A site where acidic side chains lie beside aromatic rings and an exposed stretch of backbone poses a mixed chemical problem: a binder has to accommodate charge, cover nonpolar surface and satisfy main-chain hydrogen bonds at once. Such a site on YtxJ, a bacillithiol system redox-active protein from Bacillaceae, was the target for a ranked series of nanobody variants. None of these binders was made or assayed, and all structures and outcomes are computed predictions.

The target sequence was: MELLTTKEAFEQAVKNNASLVLLKHSLTCPISSKAKRQFVKFHENHEVPSYIIHIQENRDLSDYVAEYFGIKHESPQVFLIKNGEVIFDASHWNVTAKKLEKVVQ

The starting nanobody was: QVQLQESGGGLVQPGGSLRLSCAASGFKFSHRNMYWVRQAPEKGLEWVSTINWDGSGKYYADSVKGRFTVSRDNAKNTLYLQMNSLKPEDAAQYYCAKGIRAGGILILLYRGQGTQVTVSS

Here is the predicted structure of the unmutated complex.
């Protein structure tokens, strides 16, 4: 599980992985803390490359990801990305390992 | 499954108007930027317009600026293109599309079957 801090690192993660999961995480939000625990739970049970953006520390990157995919920014927010396309996204209390498991592979 | 269905095309005289619609399903329409593109005979795809997910940003190709207006109704999952002061060079198959912007380049991932706009005197 890897933190992304730059646009270049984000673009390489998307380019180099056929499948990946990405969490936009708010360090100060209890809902986002629950979302992170669900994301970690999913990662422990699956061999999918997993990335996190800390929104407050990387506002420019968080905004870039929204522009890149053309998807409304929310916090917390998780993406399942396959071949450069977001095929599933969820936000807030909908960020659960169960929902990720239903859409992965 | 992403589905996009365009309608509202037809035959009009120069200076006329048409309103295109695009019914969207199979994705969170209200959370996605949407695009209009067109293809004239013997030409490639041409970007026409972009609208942000909430409608706050609307962008147009120079060739249609001031004549076309993009809009959306997120409650109805519908994208619109109001086309006024139509010219013969606007004649094309019009598509609504969903895509991404990688490195500043729009890449279309989905489009509908399109709707034909014909402009003739």
């Amino acid at each position: 599980m890897e933190l992304l801090t730059t646009k270049e690192a984000f673009e390489q993660a998307v380019k180099n992985n056929a499948s990946l999961v990405l969490l936009k995480h708010s360090l100060t939000c209890p809902i986002s803390s629950k979302a992170k625990r669900q994301f970690v739970k999913f990662h422990e049970n699956h061999e999918v490359p997993s990335y996190i953006i800390h929104i407050q520390e990387n506002r420019d990157l968080s905004d870039y990801v929204a522009e890149y995919f053309g998807i409304k920014h929310e916090s917390p927010q998780v993406f399942l990305i396959k071949n450069g396309e977001v095929i599933f996204d969820a936000s807030h209390w909908n960020v659960t390992a169960k929902k990720l498991e239903k859409v992965v592979q | 499954q992403v589905q996009l269905q365009e309608s509202g095309g037809g035959l009009v005289q120069p200076g006329g108007s048409l309103r295109l619609s695009c019914a969207a399903s199979g994705f969170k329409f209200s959370h996605r930027n949407m695009y209009w593109v067109r293809q004239a005979p013997e030409k490639g795809l041409e970007w026409v317009s972009t609208i942000n997910w909430d409608g706050s940003g609307k962008y147009y190709a120079d060739s249609v600026k001031g004549r076309f207006t993009v809009s959306r109704d997120n409650a109805k999952n519908t994208l619109y293109l109001q086309m006024n002061s139509l010219k013969p060079e606007d004649a094309a198959q019009y598509y609504c599309a969903k895509g991404i912007r990688a490195g500043g380049i729009l890449i279309l991932l989905y489009r509908g079957q399109g709707t034909q706009v014909t402009v003739s005197s």

Residues were numbered sequentially along each chain, not by an antibody convention. In the starting model, the binder's CDR1 lay along the target loop G70–K72 and reached the strand residue D89, while CDR2 touched target K72. CDR3 met the target's helical residues E67–F69 and the strand residue E85. Each trial was made from, and compared with, the best design so far, termed the reference.

In trial 1, the CDR1 edit R32→K was inferior by the score. The arginine had rested against target I71 and formed a salt bridge with D89, whereas the variant could not be placed reliably. Lysine keeps the positive charge, so charge alone was apparently insufficient to reproduce that arrangement.

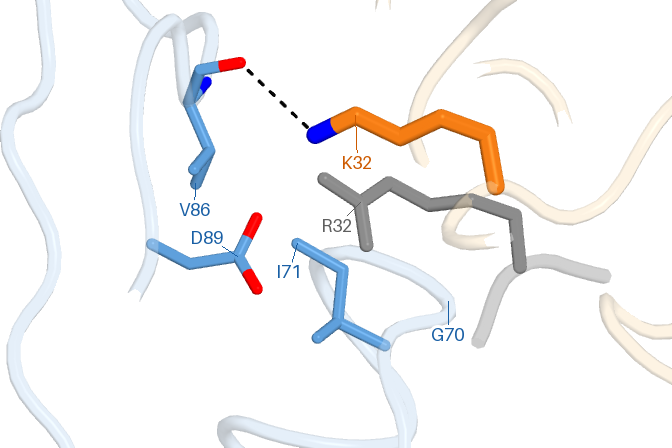
The binder edit R32→K is shown with the old side chain in gray, the new one in orange and target G70, I71, V86 and D89 in blue. The close-ups each come from a single predicted structure, whose polar contacts are dashed; the discussion ignores those that don't recur across predictions.

Trial 2 introduced R101→Y in CDR3 and scored as inferior. Binder R101 had lain against target E67, paired with its charge and made a main-chain hydrogen bond to Y68. Tyrosine substitutes a rigid, neutral ring for a flexible cation, but without a dependable model of the complex the cause remained open.

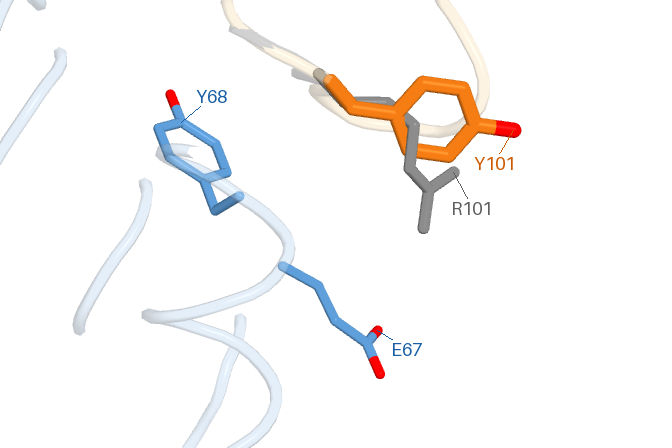
R101→Y is shown beside target E67 and Y68.

The score also judged Y110→W, the CDR3 edit of trial 3, inferior. The tyrosine had both contacted target E85 and hydrogen-bonded to it. No clear binding mode emerged for the variant; plausibly the larger indole could not present its donor group in the same position.

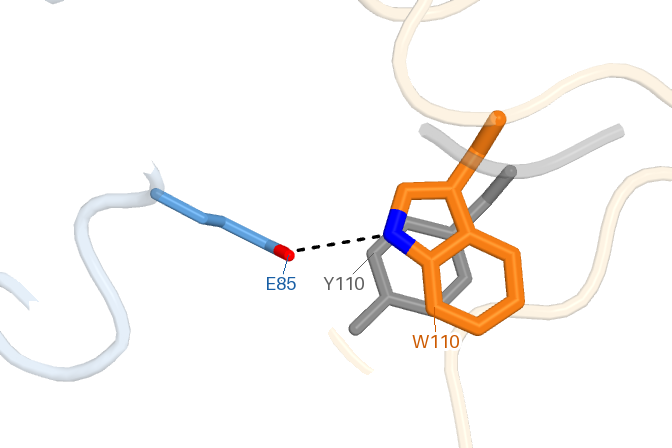
Y110→W is shown next to target E85.

Trial 4, L109→D in CDR3, gave an inferior score. Leucine had leaned on target E85, and the aspartate variant had no well-defined orientation. Replacing a nonpolar contact with a carboxylate beside a glutamate would be expected to introduce repulsion.

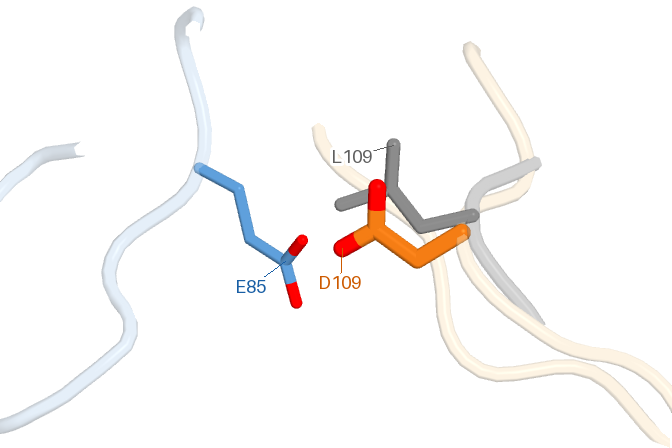
L109→D is shown near target E85, with the variant laid onto the reference pose.

The CDR3 pair R101→H + L109→N was inferior by the score in trial 5. Histidine is shorter than arginine and mostly neutral, making it an unlikely salt-bridge partner for target E67, while asparagine put a polar amide where leucine had met E85. The modelled complex was uncertain, and neither edit could be blamed separately.

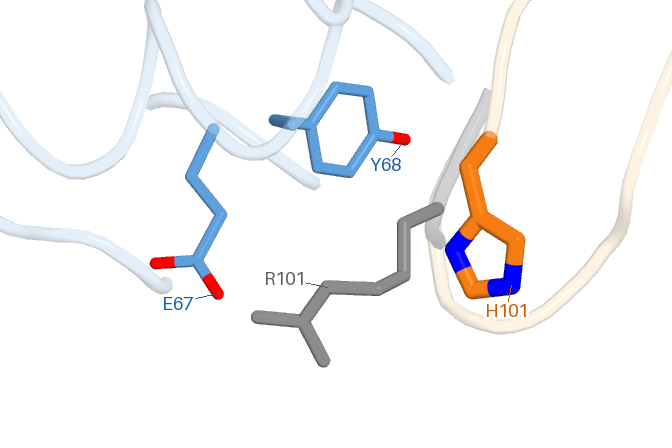
R101→H, one edit of the pair, is shown with target E67 and Y68.

In trial 6, W53→D in CDR2 proved inferior to the reference. The indole had lain against target K72. Although aspartate might in principle pair with that lysine, no trustworthy placement resulted, suggesting that a broad surface against the lysine mattered more than an opposite charge.

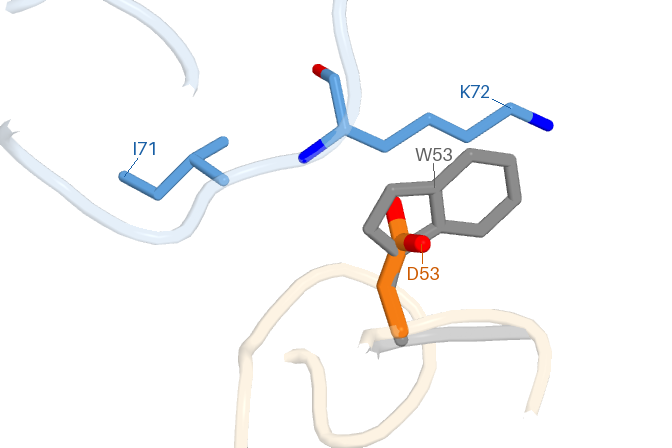
W53→D is superimposed on the reference pose beside target I71 and K72.

Y110→S followed in trial 7 and was inferior by the score. Serine retains a hydroxyl but lacks the ring that had brought the tyrosine into contact with target E85, and the variant's position was unresolved. Together with the tryptophan result, this implied that tyrosine's particular reach and shape suited the site.

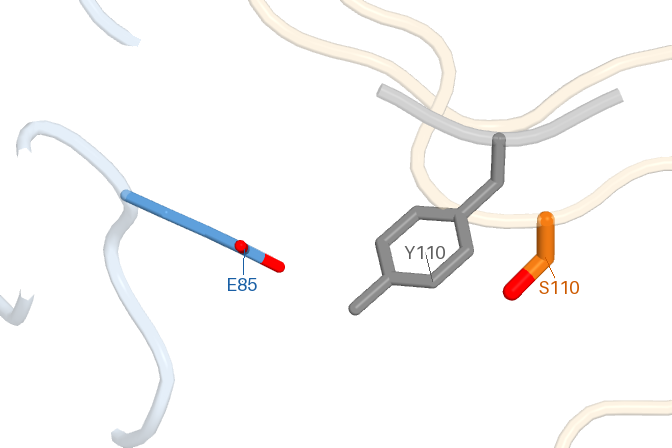
Y110→S is shown with target E85.

For trial 8, the CDR3 edit I100→E returned an inferior score. Isoleucine had sat against the ring of target F69. The variant gave no convincing complex, perhaps because a carboxylate is costly to strip of water against an aromatic surface, especially in an already acidic neighbourhood.

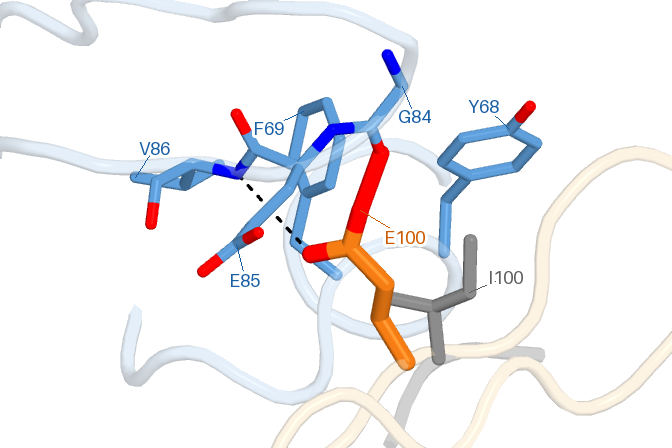
I100→E is shown among target Y68, F69, G84, E85 and V86.

Trial 9 combined K28→S + L109→D, and the result was inferior. Binder K28, in CDR1, had formed a salt bridge with target D89 and a hydrogen bond to its backbone, interactions that a short, neutral serine would struggle to replace. The new contacts could not be assigned, and since L109→D had been unfavorable alone, the cost of the serine was unknown.

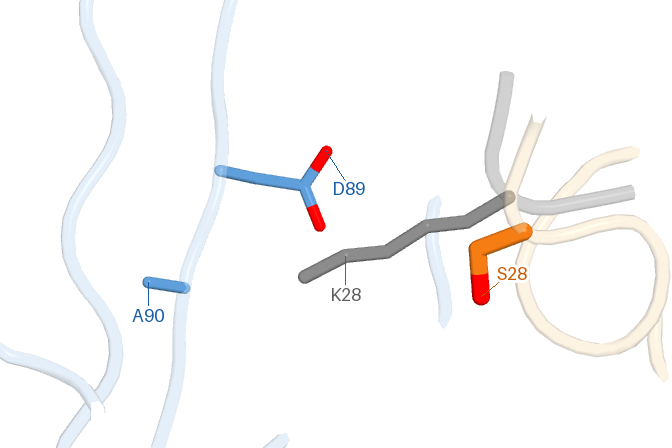
The K28→S edit is shown beside target D89 and A90.

K28→P + A102→I, in trial 10, likewise scored as inferior. Proline removed the charge facing target D89 and restricted the CDR1 backbone, while isoleucine added branched bulk where the CDR3 alanine had met target Y68. Either might explain why no reliable arrangement was predicted. The starting design thus remained the reference.

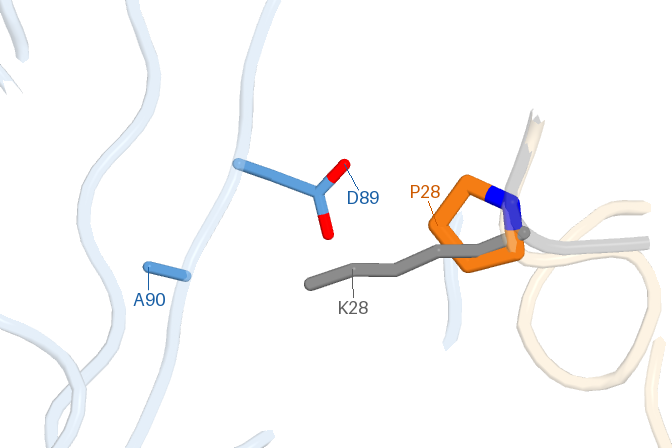
The K28→P edit is shown with target D89 and A90.

In trial 11, R32→N was superior by the score and became the reference. The asparagine only grazed target G70 and I71, giving up the arginine's closer contact with I71 and its salt bridge to D89. The contacts did not explain the gain, but they indicated that this salt bridge was dispensable in the model.

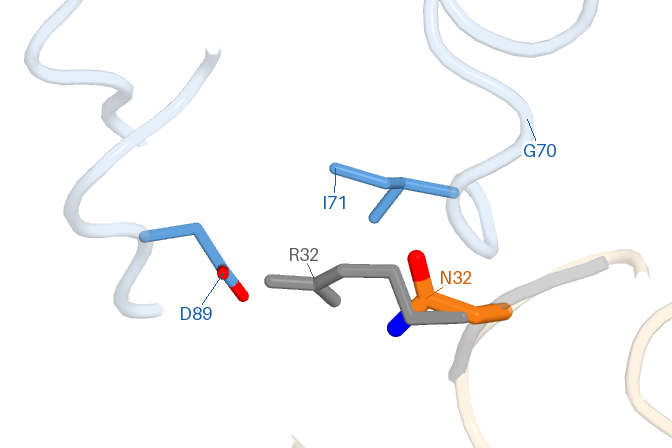
R32→N is shown near target G70, I71 and D89.

Trial 12 applied N32→Y + R101→L and gave a superior score, so both edits were carried forward. Binder Y32 restored packing against target I71 and hydrogen-bonded to D89, a dual role suited to a ring tipped with a hydroxyl. Binder R101 had already lost its salt bridge to E67 in the reference, and leucine preserved its remaining main-chain bond to target Y68. The visible gains lay at position 32, although the trial did not separate the two edits.

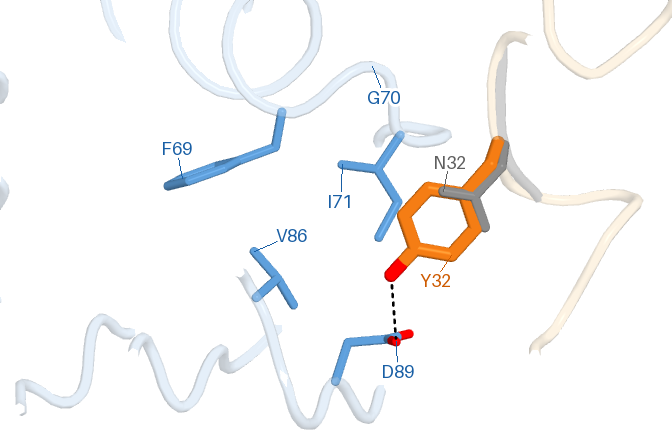
N32→Y is shown among target F69, G70, I71, V86 and D89.

The CDR1 edit H31→M, in trial 13, was superior and was retained in the new reference. Histidine had lain against target K72 and shared a backbone hydrogen bond with it. Methionine kept both interactions and also reached I71, so its flexible, nonpolar chain probably covered the loop more fully. In this model, binder Y32 still touched I71 but no longer hydrogen-bonded to D89.

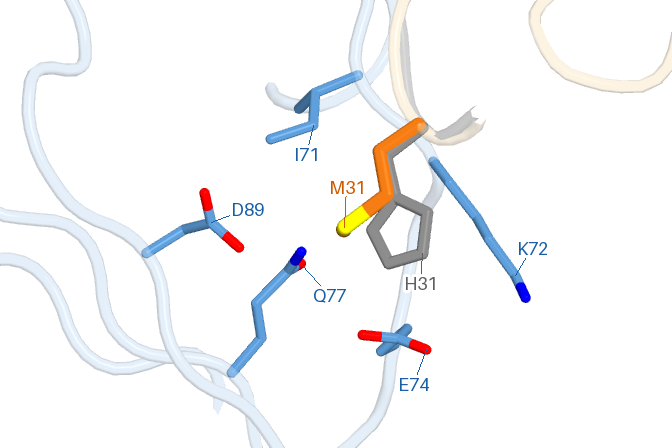
H31→M is shown with target I71, K72, E74, Q77 and D89.

Trial 14, K28→E + L109→Y, was far inferior by the score. The lysine had engaged target D89 through packing, a salt bridge and a hydrogen bond to the backbone, and the leucine had rested on E85. The variant could not be positioned with confidence. Repulsion between the new glutamate and D89 was a reasonable explanation, but the bulkier tyrosine may also have contributed.

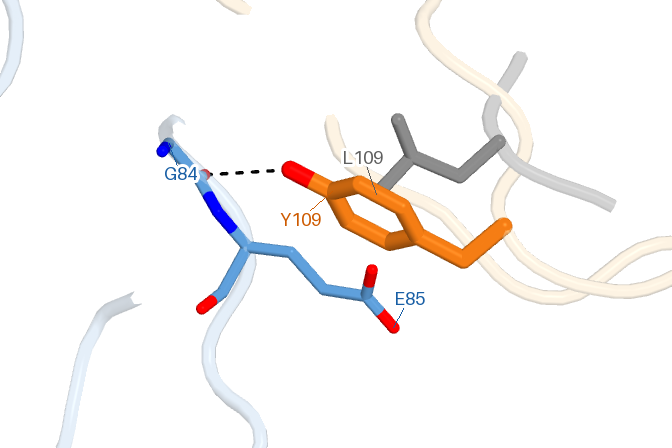
The L109→Y edit is shown beside target G84 and E85.

With Y32→D + A102→P, trial 15 produced a far inferior design. Aspartate removed the ring that had covered target I71 and brought negative charge near D89. Proline, replacing the alanine against target Y68, could have distorted CDR3 next to the main-chain bond made by binder L101. No credible complex was available to distinguish these possibilities.

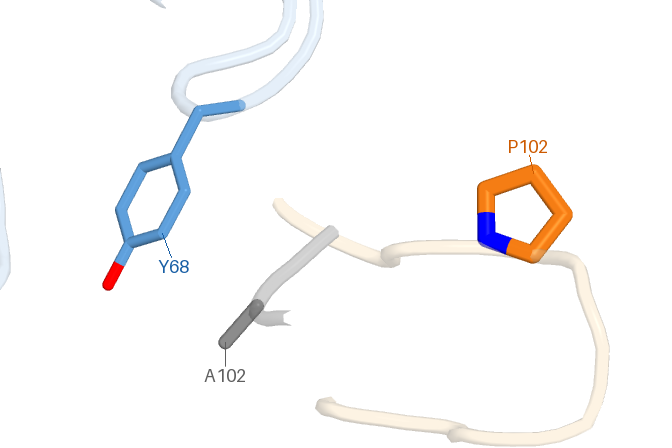
A102→P is shown by target Y68, with the variant overlaid on the reference pose.

In trial 16, the CDR1 edit N33→L was inferior by the score and was not kept. Like asparagine, leucine lay against target G70 and made a backbone hydrogen bond to it. Elsewhere, binder M31 gained contact with target E74, and binder W53 with I71. These contacts did not account for the decline, a reminder that added packing need not improve predicted binding.

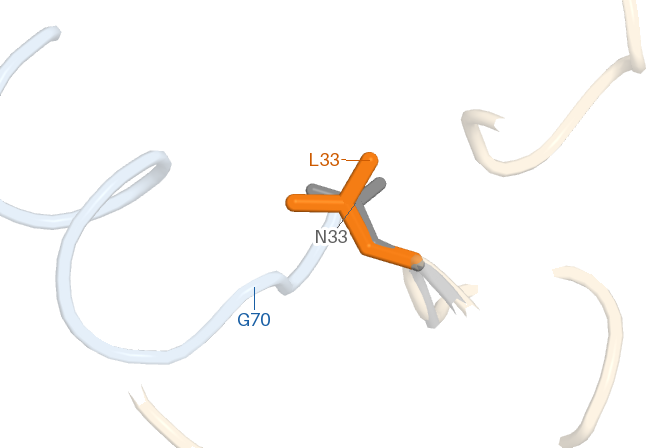
N33→L is shown against target G70.

The best design overall was that of trial 13, which differed from the start by H31→M + R32→Y + R101→L. It was far superior to the start by the score, and its interface was predicted with moderate confidence.

Its sequence was: QVQLQESGGGLVQPGGSLRLSCAASGFKFSMYNMYWVRQAPEKGLEWVSTINWDGSGKYYADSVKGRFTVSRDNAKNTLYLQMNSLKPEDAAQYYCAKGILAGGILILLYRGQGTQVTVSS

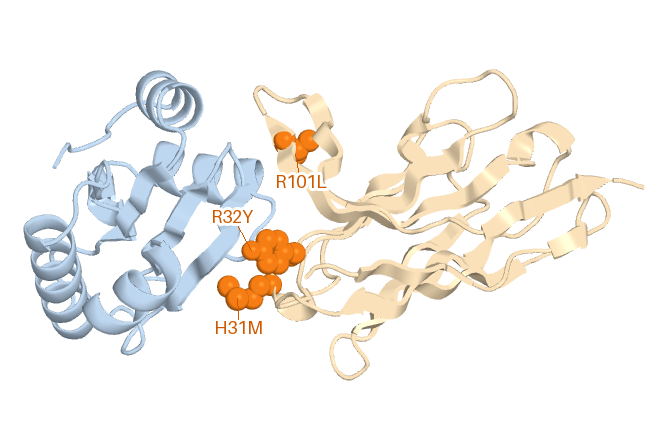
The whole final complex is shown with the target in pale blue, the binder in pale orange and the side chains that differ from the start as orange spheres.

Taken together, the predictions favored a binder that joined main-chain hydrogen bonding to largely nonpolar packing. Binder positions 31, 33 and 101 bonded backbone to backbone with target K72, G70 and Y68, respectively. Around the target loop, the preferred binder side chains were a flexible methionine at 31, asparagine rather than leucine at 33 and a broad aromatic ring at 53. Tyrosine at 32 and leucine at 101 were favored as a pair. In CDR3, the best design kept hydrophobic I100 and small A102 against the target's helical aromatics, with L109 and the hydrogen-bonding Y110 against E85. It also kept a positive K28 opposite target D89, although positions 28 and 102 were never edited alone.

The predictions disfavored acidic side chains at binder positions 53, 100 and 109, lysine at 32, tyrosine at 101, and either tryptophan or serine at 110. Paired edits that placed an acid at 28 or 32, or a proline at 28 or 102, also fared poorly. Every variant that added a carboxylate facing this acidic site was inferior, making new negative charge the most consistent thing to avoid.